# A nanobody against a putative endoribonuclease L-PSP

The starting design is a 121-residue nanobody that rests all three CDR loops against helices and neighboring loops of its target, a putative endoribonuclease L-PSP from Enterobacterales. All structures here are predictions, and the binding outcomes are computed from them rather than measured.

Target sequence: MTKTSITTNKLATPAGPFPAAATFQNLAFISGQVGQDPATGKLVGDSLTEQAHQALRNLFVATEAAGGNKDTIVKINCYLLTMDDFASFNEVYKTYFEPGQCPARTCVAVYQLPLGAKVEVEAIATRDTNV

Starting nanobody: AVQLQASGGGFVQPGGSLRLSCAASGFSLEFSLMGWFRQAPGKEREFVSSITYVDRTTNYADSVKGRFTISRDNSKNTVYLQMNSLRAEDTATYYCAKRLSRRSPSGPSYWGQGTQVTVSS

Predicted structure:
């Protein structure tokens, strides 16, 4: 079994040497996503809320490209610039997952994020094979 | 409470057409894999078709390929099944569901009330 790199034209061109996702067997490892507008490659706005919506949407786009979907995500790691944004982030986050269907989650604050973003998210998902 | 509702069924003669609709209330179909299933009396529920959200990649059971077309209008949070060249064996209650797998019949799904399709001369 070998890993497969997944690319997609539905997201902004990566700023570095990494794919949208890497897959191995029935697992997909989704690269970290910030709130970039897919068309422009720029952050969608200055607010945590705007960036969180776009970062999560970008994450779900990459997950689908890798053969999963939002409902097959088993783990999300969330990175904020400050835990002062935790409540605002959770208000956005909860709009994407039904109660009882949330993936496992880690959320921490970090010193810096790419593009000066206020949030970055990454995921592990299950995927279809030989579809 | 019903969260997914299929509609558009009815009585049709062989060779006819029907278009089913599936709408969600109380939650979003965004980024969800959606599918159609059917169950005839005395039979197990079977996969008919599925469609992804972003790329709208479709899958079909062999028994319906070329006759049925799944589509979705993401702005209306709605999924459709266009059924052409209907046959008596297509008679069933049709359900739409959120899916974890594009083709496997197993796994959790949200079901609402289905819509009856009856194909008879």
């Amino acid at each position: 079994m070998t890993k497969t790199s997944i690319t997609t034209n539905k997201l902004a061109t990566p700023a570095g040497p990494f794919p949208a996702a890497a897959t191995f067997q029935n697992l997909a490892f989704i690269s970290g996503q910030v709130g970039q507008d897919p068309a422009t490659g720029k952050l969608v706005g200055d607010s945590l809320t705007e960036q969180a919506h776009q970062a999560l949407r970008n994450l779900f786009v990459a997950t689908e490209a890798a053969g999963g979907n939002k409902d097959t995500i088993v783990k999300i790691n969330c990175y904020l610039l400050t835990m002062d944004d935790f409540a605002s982030f959770n208000e956005v986050y909860k709009t994407y997952f039904e109660p009882g269907q949330c993936p496992a989650r880690t959320c921490v604050a970090v010193y810096q994020l790419p593009l000066g973003a206020k949030v970055e998210v990454e995921a592990i998902a299950t995927r279809d094979t030989n579809v | 409470a019903v969260q997914l509702q299929a509609s558009g069924g009815g009585f049709v003669q062989p060779g006819g057409s029907l278009r089913l609709s599936c709408a969600a209330s109380g939650f979003s179909l965004e980024f969800s894999l959606m599918g159609w299933f059917r169950q005839a009396p005395g039979k197990e529920r079977e996969f008919v078709s599925s469609i992804t959200y972003v790329d709208r990649t479709t899958n079909y059971a062999d028994s319906v390929k070329g006759r049925f077309t799944i589509s979705r209008d993401n702005s209306k949070n709605t999924v459709y099944l266009q059924m052409n060249s209907l046959r008596a064996e297509d008679t069933a209650t049709y359900y739409c569901a959120k899916r974890l797998s594009r083709r496997s019949p197993s796994g959790p799904s949200y079901w609402g009330q289905g819509t009856q399709v009856t194909v008879s001369s």

Numbering runs sequentially along each chain, without an antibody scheme. CDR1 lies against target Arg57, Phe60 and Lys70, while CDR2 gathers around target Glu64. In CDR3, Lys98 forms salt bridges with target Asp71 and Glu98, Leu100 rests on target Asp71 and Thr72, and Arg102 reaches target Asp128.

Each design is compared with the baseline, the best design so far. Substitutions are always in the nanobody.

## CDR2 and the Glu64 helix

Consider histidine in place of Tyr53 and aspartate in place of Val54. Both original residues hydrogen-bond through their backbones to target Glu64, and the valine nestles against target Lys10, Val61 and Glu64. Does the pair raise, lower, or preserve predicted binding?

It lowers it sharply, leaving no reliable pose. Aspartate probably suffers beside the negative Glu64, though histidine may contribute.

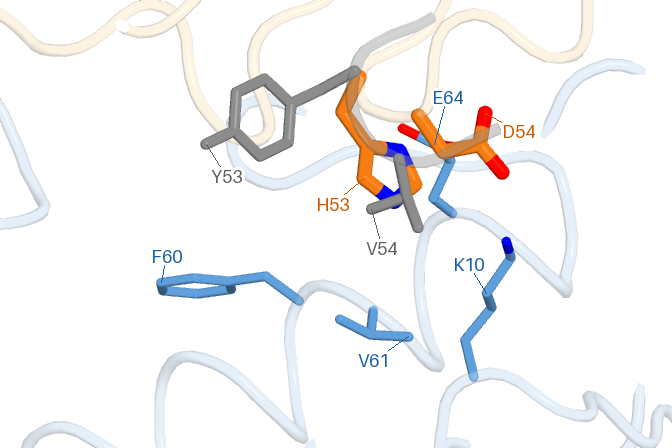
Histidine 53 and aspartate 54 overlaid on the baseline pose near target Lys10, Val61 and Glu64, with old side chains gray, new ones orange and target residues blue. Each close-up shows one of several predicted models, with close polar atoms joined by dashes; the text follows the consensus of the predictions, so the two can differ.

What do glycine in place of Asp55 and threonine in place of Tyr110 do to the strength of the complex? Asp55 makes a backbone hydrogen bond to target Glu64 despite their like charges, while Tyr110 has no lasting contact.

They greatly weaken the modelled complex, and its pose becomes uncertain. Glycine may loosen CDR2, or Tyr110 may support the nanobody's own structure.

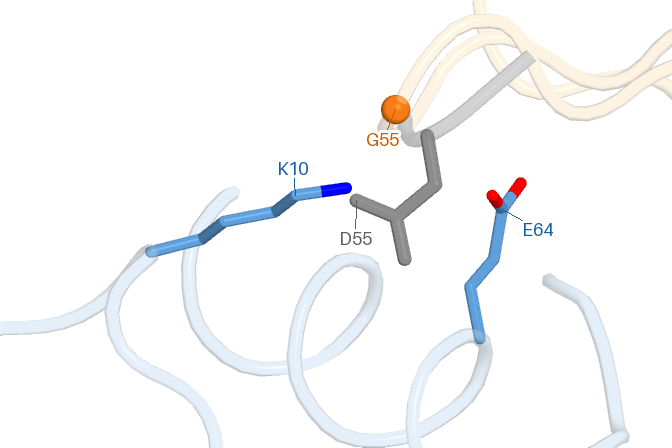
Glycine in place of Asp55, with target Lys10 and Glu64.

## CDR1 and its neighboring loops

True or false: asparagine in place of Leu33, which grazes target Asn69, and lysine in place of Tyr110, which has no steady partner, change binding very little.

False; predicted binding deteriorates badly, with no dependable placement. The sparse contacts do not explain this, although both original residues might help shape the loops.

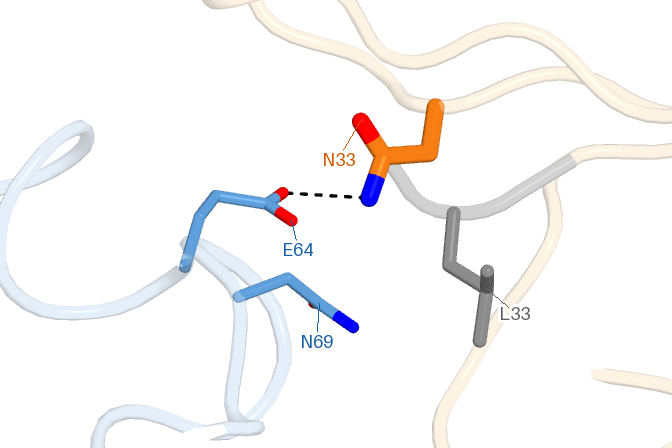
Asparagine in place of Leu33, with target Glu64 and Asn69.

Nanobody Phe31 lies against target Arg57, Phe60 and Lys70. Nanobody Arg102 pairs with target Asp128, touches Val131 and hydrogen-bonds to the Glu64 backbone. How do tyrosine in place of Phe31 and lysine in place of Arg102 look for binding?

Poor; computed binding falls steeply and no clear pose emerges. The added hydroxyl may fit badly, or lysine may fail to reproduce arginine's spread of hydrogen bonds.

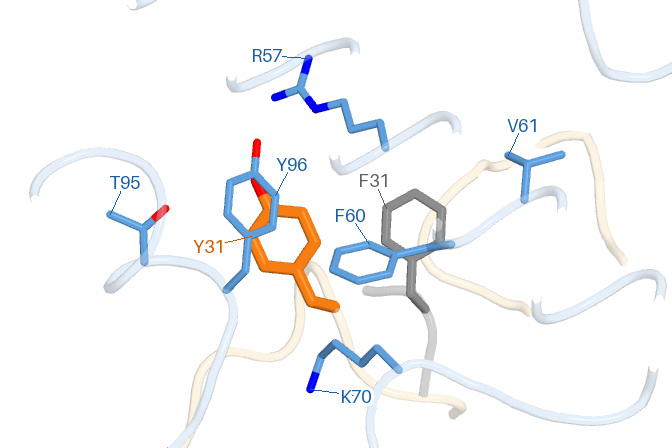
Tyrosine in place of Phe31, with target Arg57, Phe60, Lys70 and Tyr96.

Consider arginine in place of Tyr53, whose backbone bonds to target Glu64, and valine in place of Asn59, which makes no regular contact. Do they raise, lower, or preserve binding?

They lower predicted binding greatly, and the pose is unresolved. Even near an acidic residue, a positive charge may be no replacement for an aromatic ring, though valine's role is unknown.

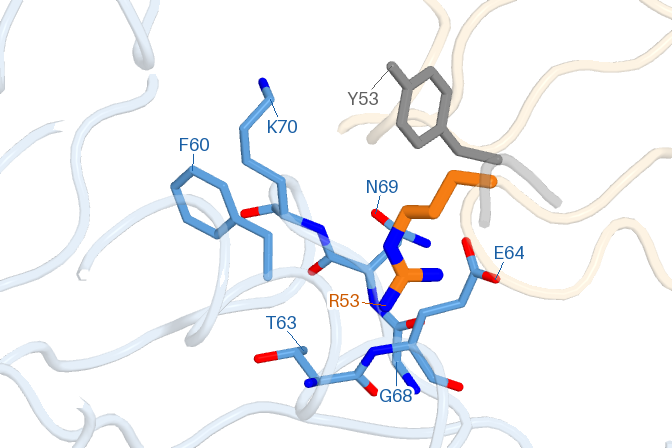
Arginine in place of Tyr53, overlaid on the baseline pose near target Phe60, Glu64 and Asn69.

## CDR3 and the Asp128 loop

What do valine in place of Tyr53 and tryptophan in place of Ser101 do to the complex? The serine hydrogen-bonds to target Asp128, and the tyrosine's backbone to target Glu64.

They are predicted to weaken it severely, leaving no trustworthy arrangement. Losing the ring at 53 or adding rigid bulk at 101 could each be responsible.

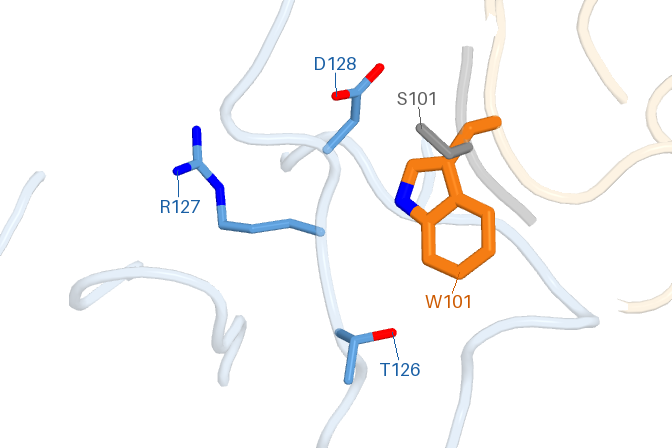
Tryptophan in place of Ser101, with target Thr126, Arg127 and Asp128.

True or false: isoleucine in place of Glu30, a salt-bridge partner of target Arg57, and glycine in place of Ser101, a hydrogen-bond partner of target Asp128, change binding very little.

False; modelled binding drops far below the baseline, without a settled pose. Neither new residue has a polar side chain, which plausibly costs both interactions.

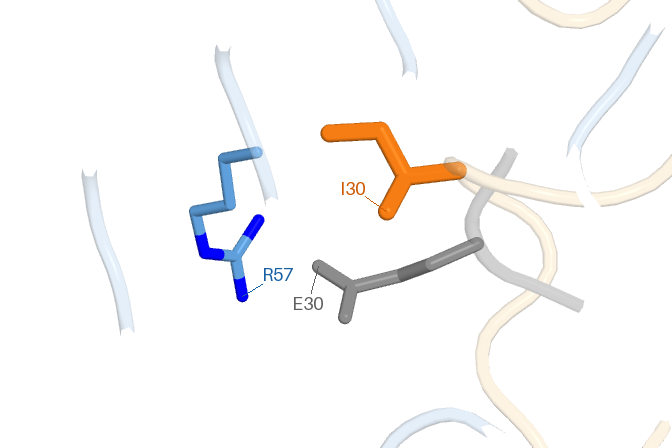
Isoleucine in place of Glu30, overlaid on the baseline pose near target Arg57.

How do leucine in place of Arg99 and arginine in place of Ser101 look for binding? Arg99 only brushes target Asn69, while Ser101 bonds to target Asp128.

Promising: predicted binding improves, and this design becomes the baseline. Leu99 still only brushes Asn69, and Arg101 lies against Asp128. A long, positive side chain may suit that acidic neighbor, although no salt bridge appears and either substitution could account for the gain.

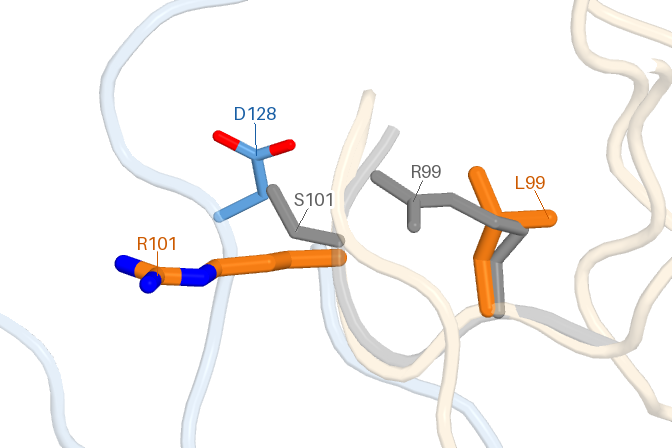
Arginine in place of Ser101 and leucine in place of Arg99, with target Asp128.

## The rim of the interface

Consider leucine in place of Arg56 and leucine in place of Pro105, where neither original residue keeps contact with the target. Do they raise, lower, or preserve binding?

They raise computed binding, and both carry forward. Neither leucine engages the target, but nanobody Arg102 regains the hydrogen bond to the target Glu64 backbone seen at the start. The benefit may come indirectly, through loop shape.

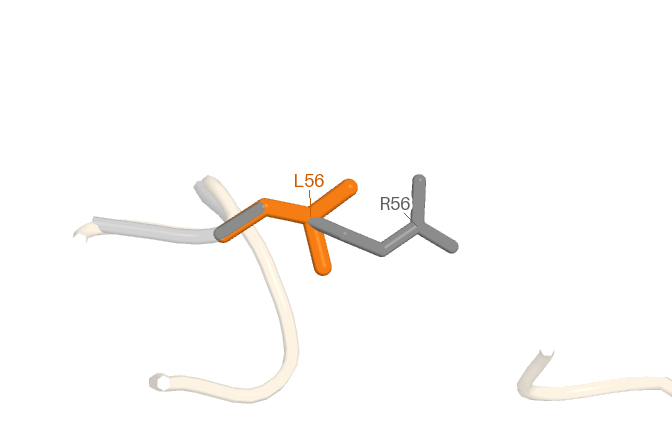
Leucine in place of Arg56, with no target residue near enough to draw.

What do threonine in place of Arg103 and alanine in place of Pro108 do to the strength of the complex? The original residues skim target Val131 and Gln101, respectively.

They strengthen the modelled complex, and both join the baseline. Neither new residue holds a target contact, so direct interactions do not explain the gain.

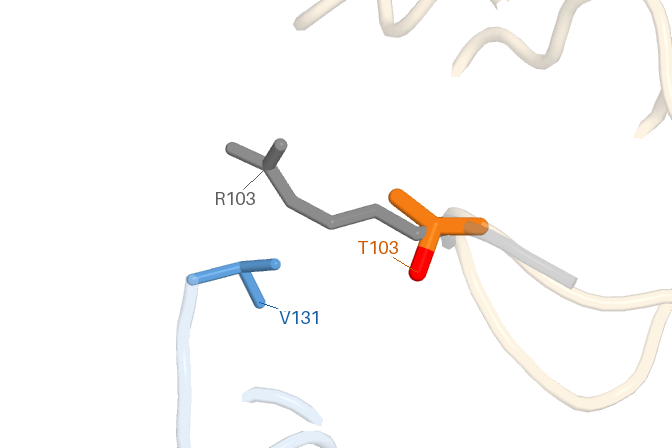
Threonine in place of Arg103, with target Val131.

## Around target Lys70 and Asp71

True or false: arginine in place of Ser32 and glutamate in place of Leu56 change binding very little. In this baseline, Ser32 only grazes target Lys70 and Asp71, and Leu56 has no steady partner.

True; predicted binding is about the same, and the baseline stays. Arg32 forms salt bridges with target Asp71 and Glu98 but sits near the positive Lys70, while Glu56 remains unengaged. Nanobody Phe31 and Thr52 gain hydrogen bonds as Phe27, Leu33 and Tyr53 lose contacts, so gains and losses may cancel.

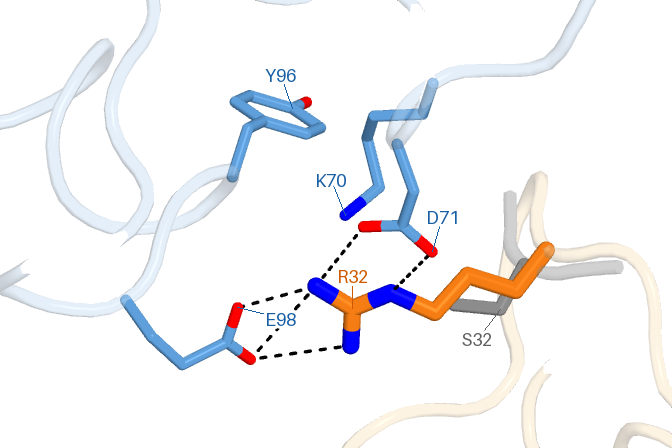
Arginine in place of Ser32, with target Lys70, Asp71, Tyr96 and Glu98.

How do threonine in place of the lightly engaged Ser32 and glycine in place of Arg101, now hydrogen-bonded to target Thr126, look for binding?

Poor; computed binding deteriorates greatly. Thr32 keeps serine's faint contacts, but Gly101 loses the Thr126 bond and scarcely reaches target Asp128. Nanobody Leu100 loses its backbone bond to target Asn69, and nanobody Phe27 leaves target Glu98. Glycine may both remove a useful side chain and slacken CDR3.

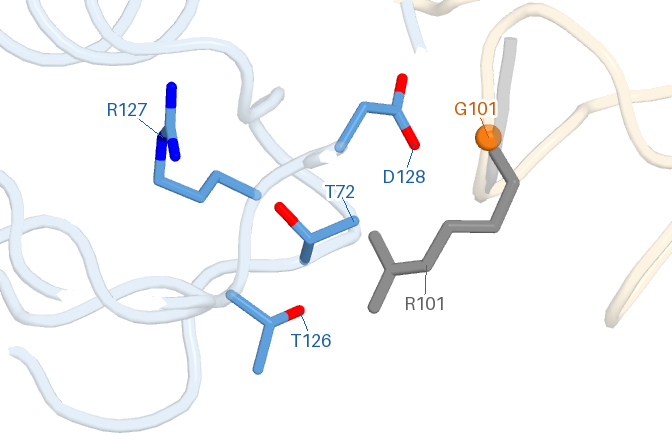
Glycine in place of Arg101, with target Thr72, Thr126, Arg127 and Asp128.

Consider glutamine in place of Ser32, beside target Lys70 and Asp71, and isoleucine in place of Arg102, which links target Glu64, Asp128 and Val131. Do they raise, lower, or preserve binding?

They lower predicted binding. Ile102 keeps the backbone bond to Asp128 and still rests against it and Val131, but loses the salt bridge and the Glu64 bond, a likely cost of dropping the charged group. Gln32 makes only glancing contact. Elsewhere in the nanobody, Thr52 gains a hydrogen bond while Phe27, Leu33 and Tyr53 lose contacts.

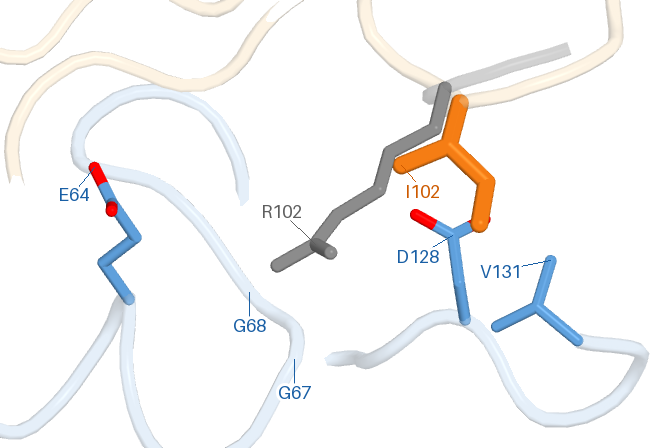
Isoleucine in place of Arg102, with target Glu64, Asp128 and Val131.

## The helix face from Arg57 to Glu64

What do aspartate in place of Val54 and lysine in place of Leu99 do to the complex? Val54 fits among target Lys10, Val61 and Glu64, while Leu99 brushes target Asn69.

They weaken the modelled complex drastically, leaving no reliable pose. Both designs containing Asp54 fare this way, suggesting that a carboxylate suits neither Val61 nor Glu64, although neither design isolates it.

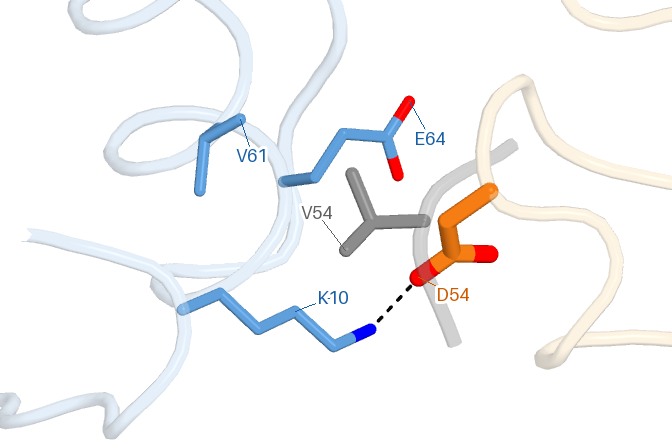
Aspartate in place of Val54, with target Lys10, Val61 and Glu64.

True or false: arginine in place of Phe31 and tryptophan in place of Ser32 change binding very little. Phe31 now sits among target Arg57, Phe60, Lys70 and Tyr96, while Ser32 skims target Lys70 and Asp71.

False; predicted binding falls sharply and the placement is uncertain. Arginine may be repelled by its positive neighbors, and tryptophan may crowd the loop.

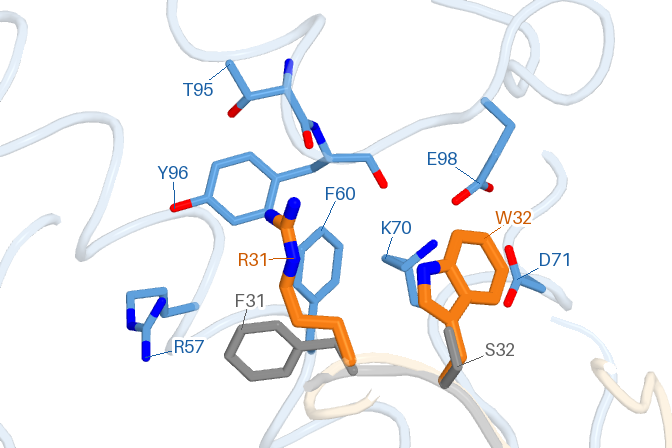
Arginine 31 and tryptophan 32 overlaid on the baseline pose near target Arg57, Phe60, Lys70 and Asp71.

How do glutamine in place of Glu30, which pairs with target Arg57, and isoleucine in place of Phe31, within that same cluster, look for binding?

Poor; computed binding is far weaker, with no convincing pose. Glutamine cannot form the salt bridge, and isoleucine probably fills the space less well than a flat ring.

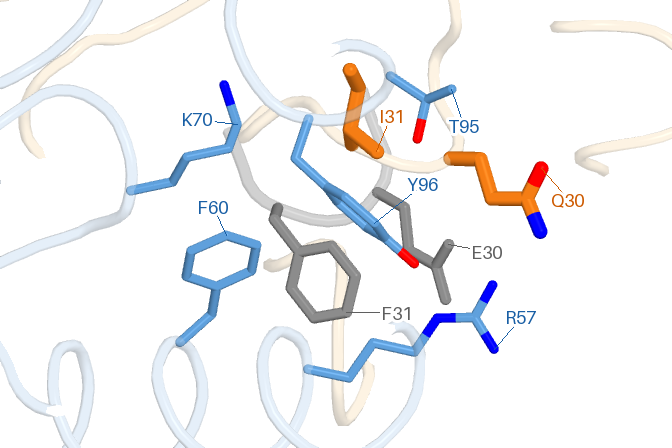
Glutamine in place of Glu30 and isoleucine in place of Phe31, with target Arg57, Phe60, Lys70 and Tyr96.

Consider lysine in place of Thr52, which leans on target Glu64, and leucine in place of Val54, which meets target Lys10, Val61 and Glu64. Do they raise, lower, or preserve binding?

They lower predicted binding severely, and no dependable pose remains. Both side chains are larger and may push CDR2 away from the helix.

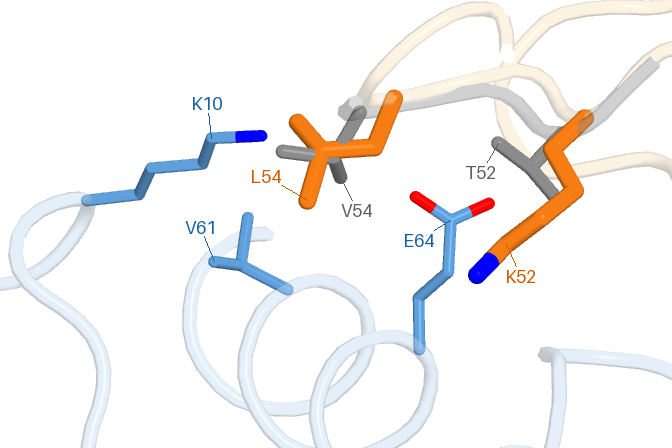
Lysine in place of Thr52 and leucine in place of Val54, with target Lys10, Val61 and Glu64.

## The whole interface

The best design carries Leu56, Leu99, Arg101, Thr103, Leu105 and Ala108, and is predicted to bind far better than the start.

Final nanobody: AVQLQASGGGFVQPGGSLRLSCAASGFSLEFSLMGWFRQAPGKEREFVSSITYVDLTTNYADSVKGRFTISRDNSKNTVYLQMNSLRAEDTATYYCAKLLRRTSLSGASYWGQGTQVTVSS

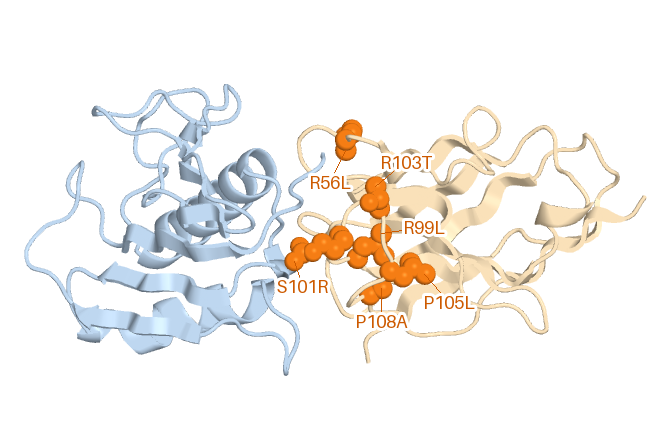
The final complex, with the target pale blue, the nanobody pale orange and side chains that differ from the start as orange spheres.

Because substitutions come in pairs, preferences at single positions are inferences. In CDR1, the predictions favor acidic Glu30 opposite target Arg57, and the plain aromatic ring of Phe31 among target Arg57, Phe60, Lys70 and Tyr96. In CDR2, they favor compact Thr52 and Val54 around target Glu64, aromatic Tyr53 against target Phe60 and Asn69, and acidic Asp55, which ends up paired with target Lys10.

In CDR3, the favored design keeps positive Lys98 against target Asp71 and Glu98, and hydrophobic Leu100 against target Asp71 and Thr72, though neither is tested by substitution. Arginines at 101 and 102 hold the target loop around Asp128, with Arg101 bonding to target Thr126.

The predictions disfavor designs that put an acid at 54, enlarge 52 and 54 together, replace the rings at 31 or 53, put glycine at 55 or 101, or give up Arg102. Room for change lies mainly at the lightly engaged positions 56, 99, 103, 105 and 108. Sparse contact is no guarantee of tolerance, however, as replacing Leu33 and Tyr110 together shows.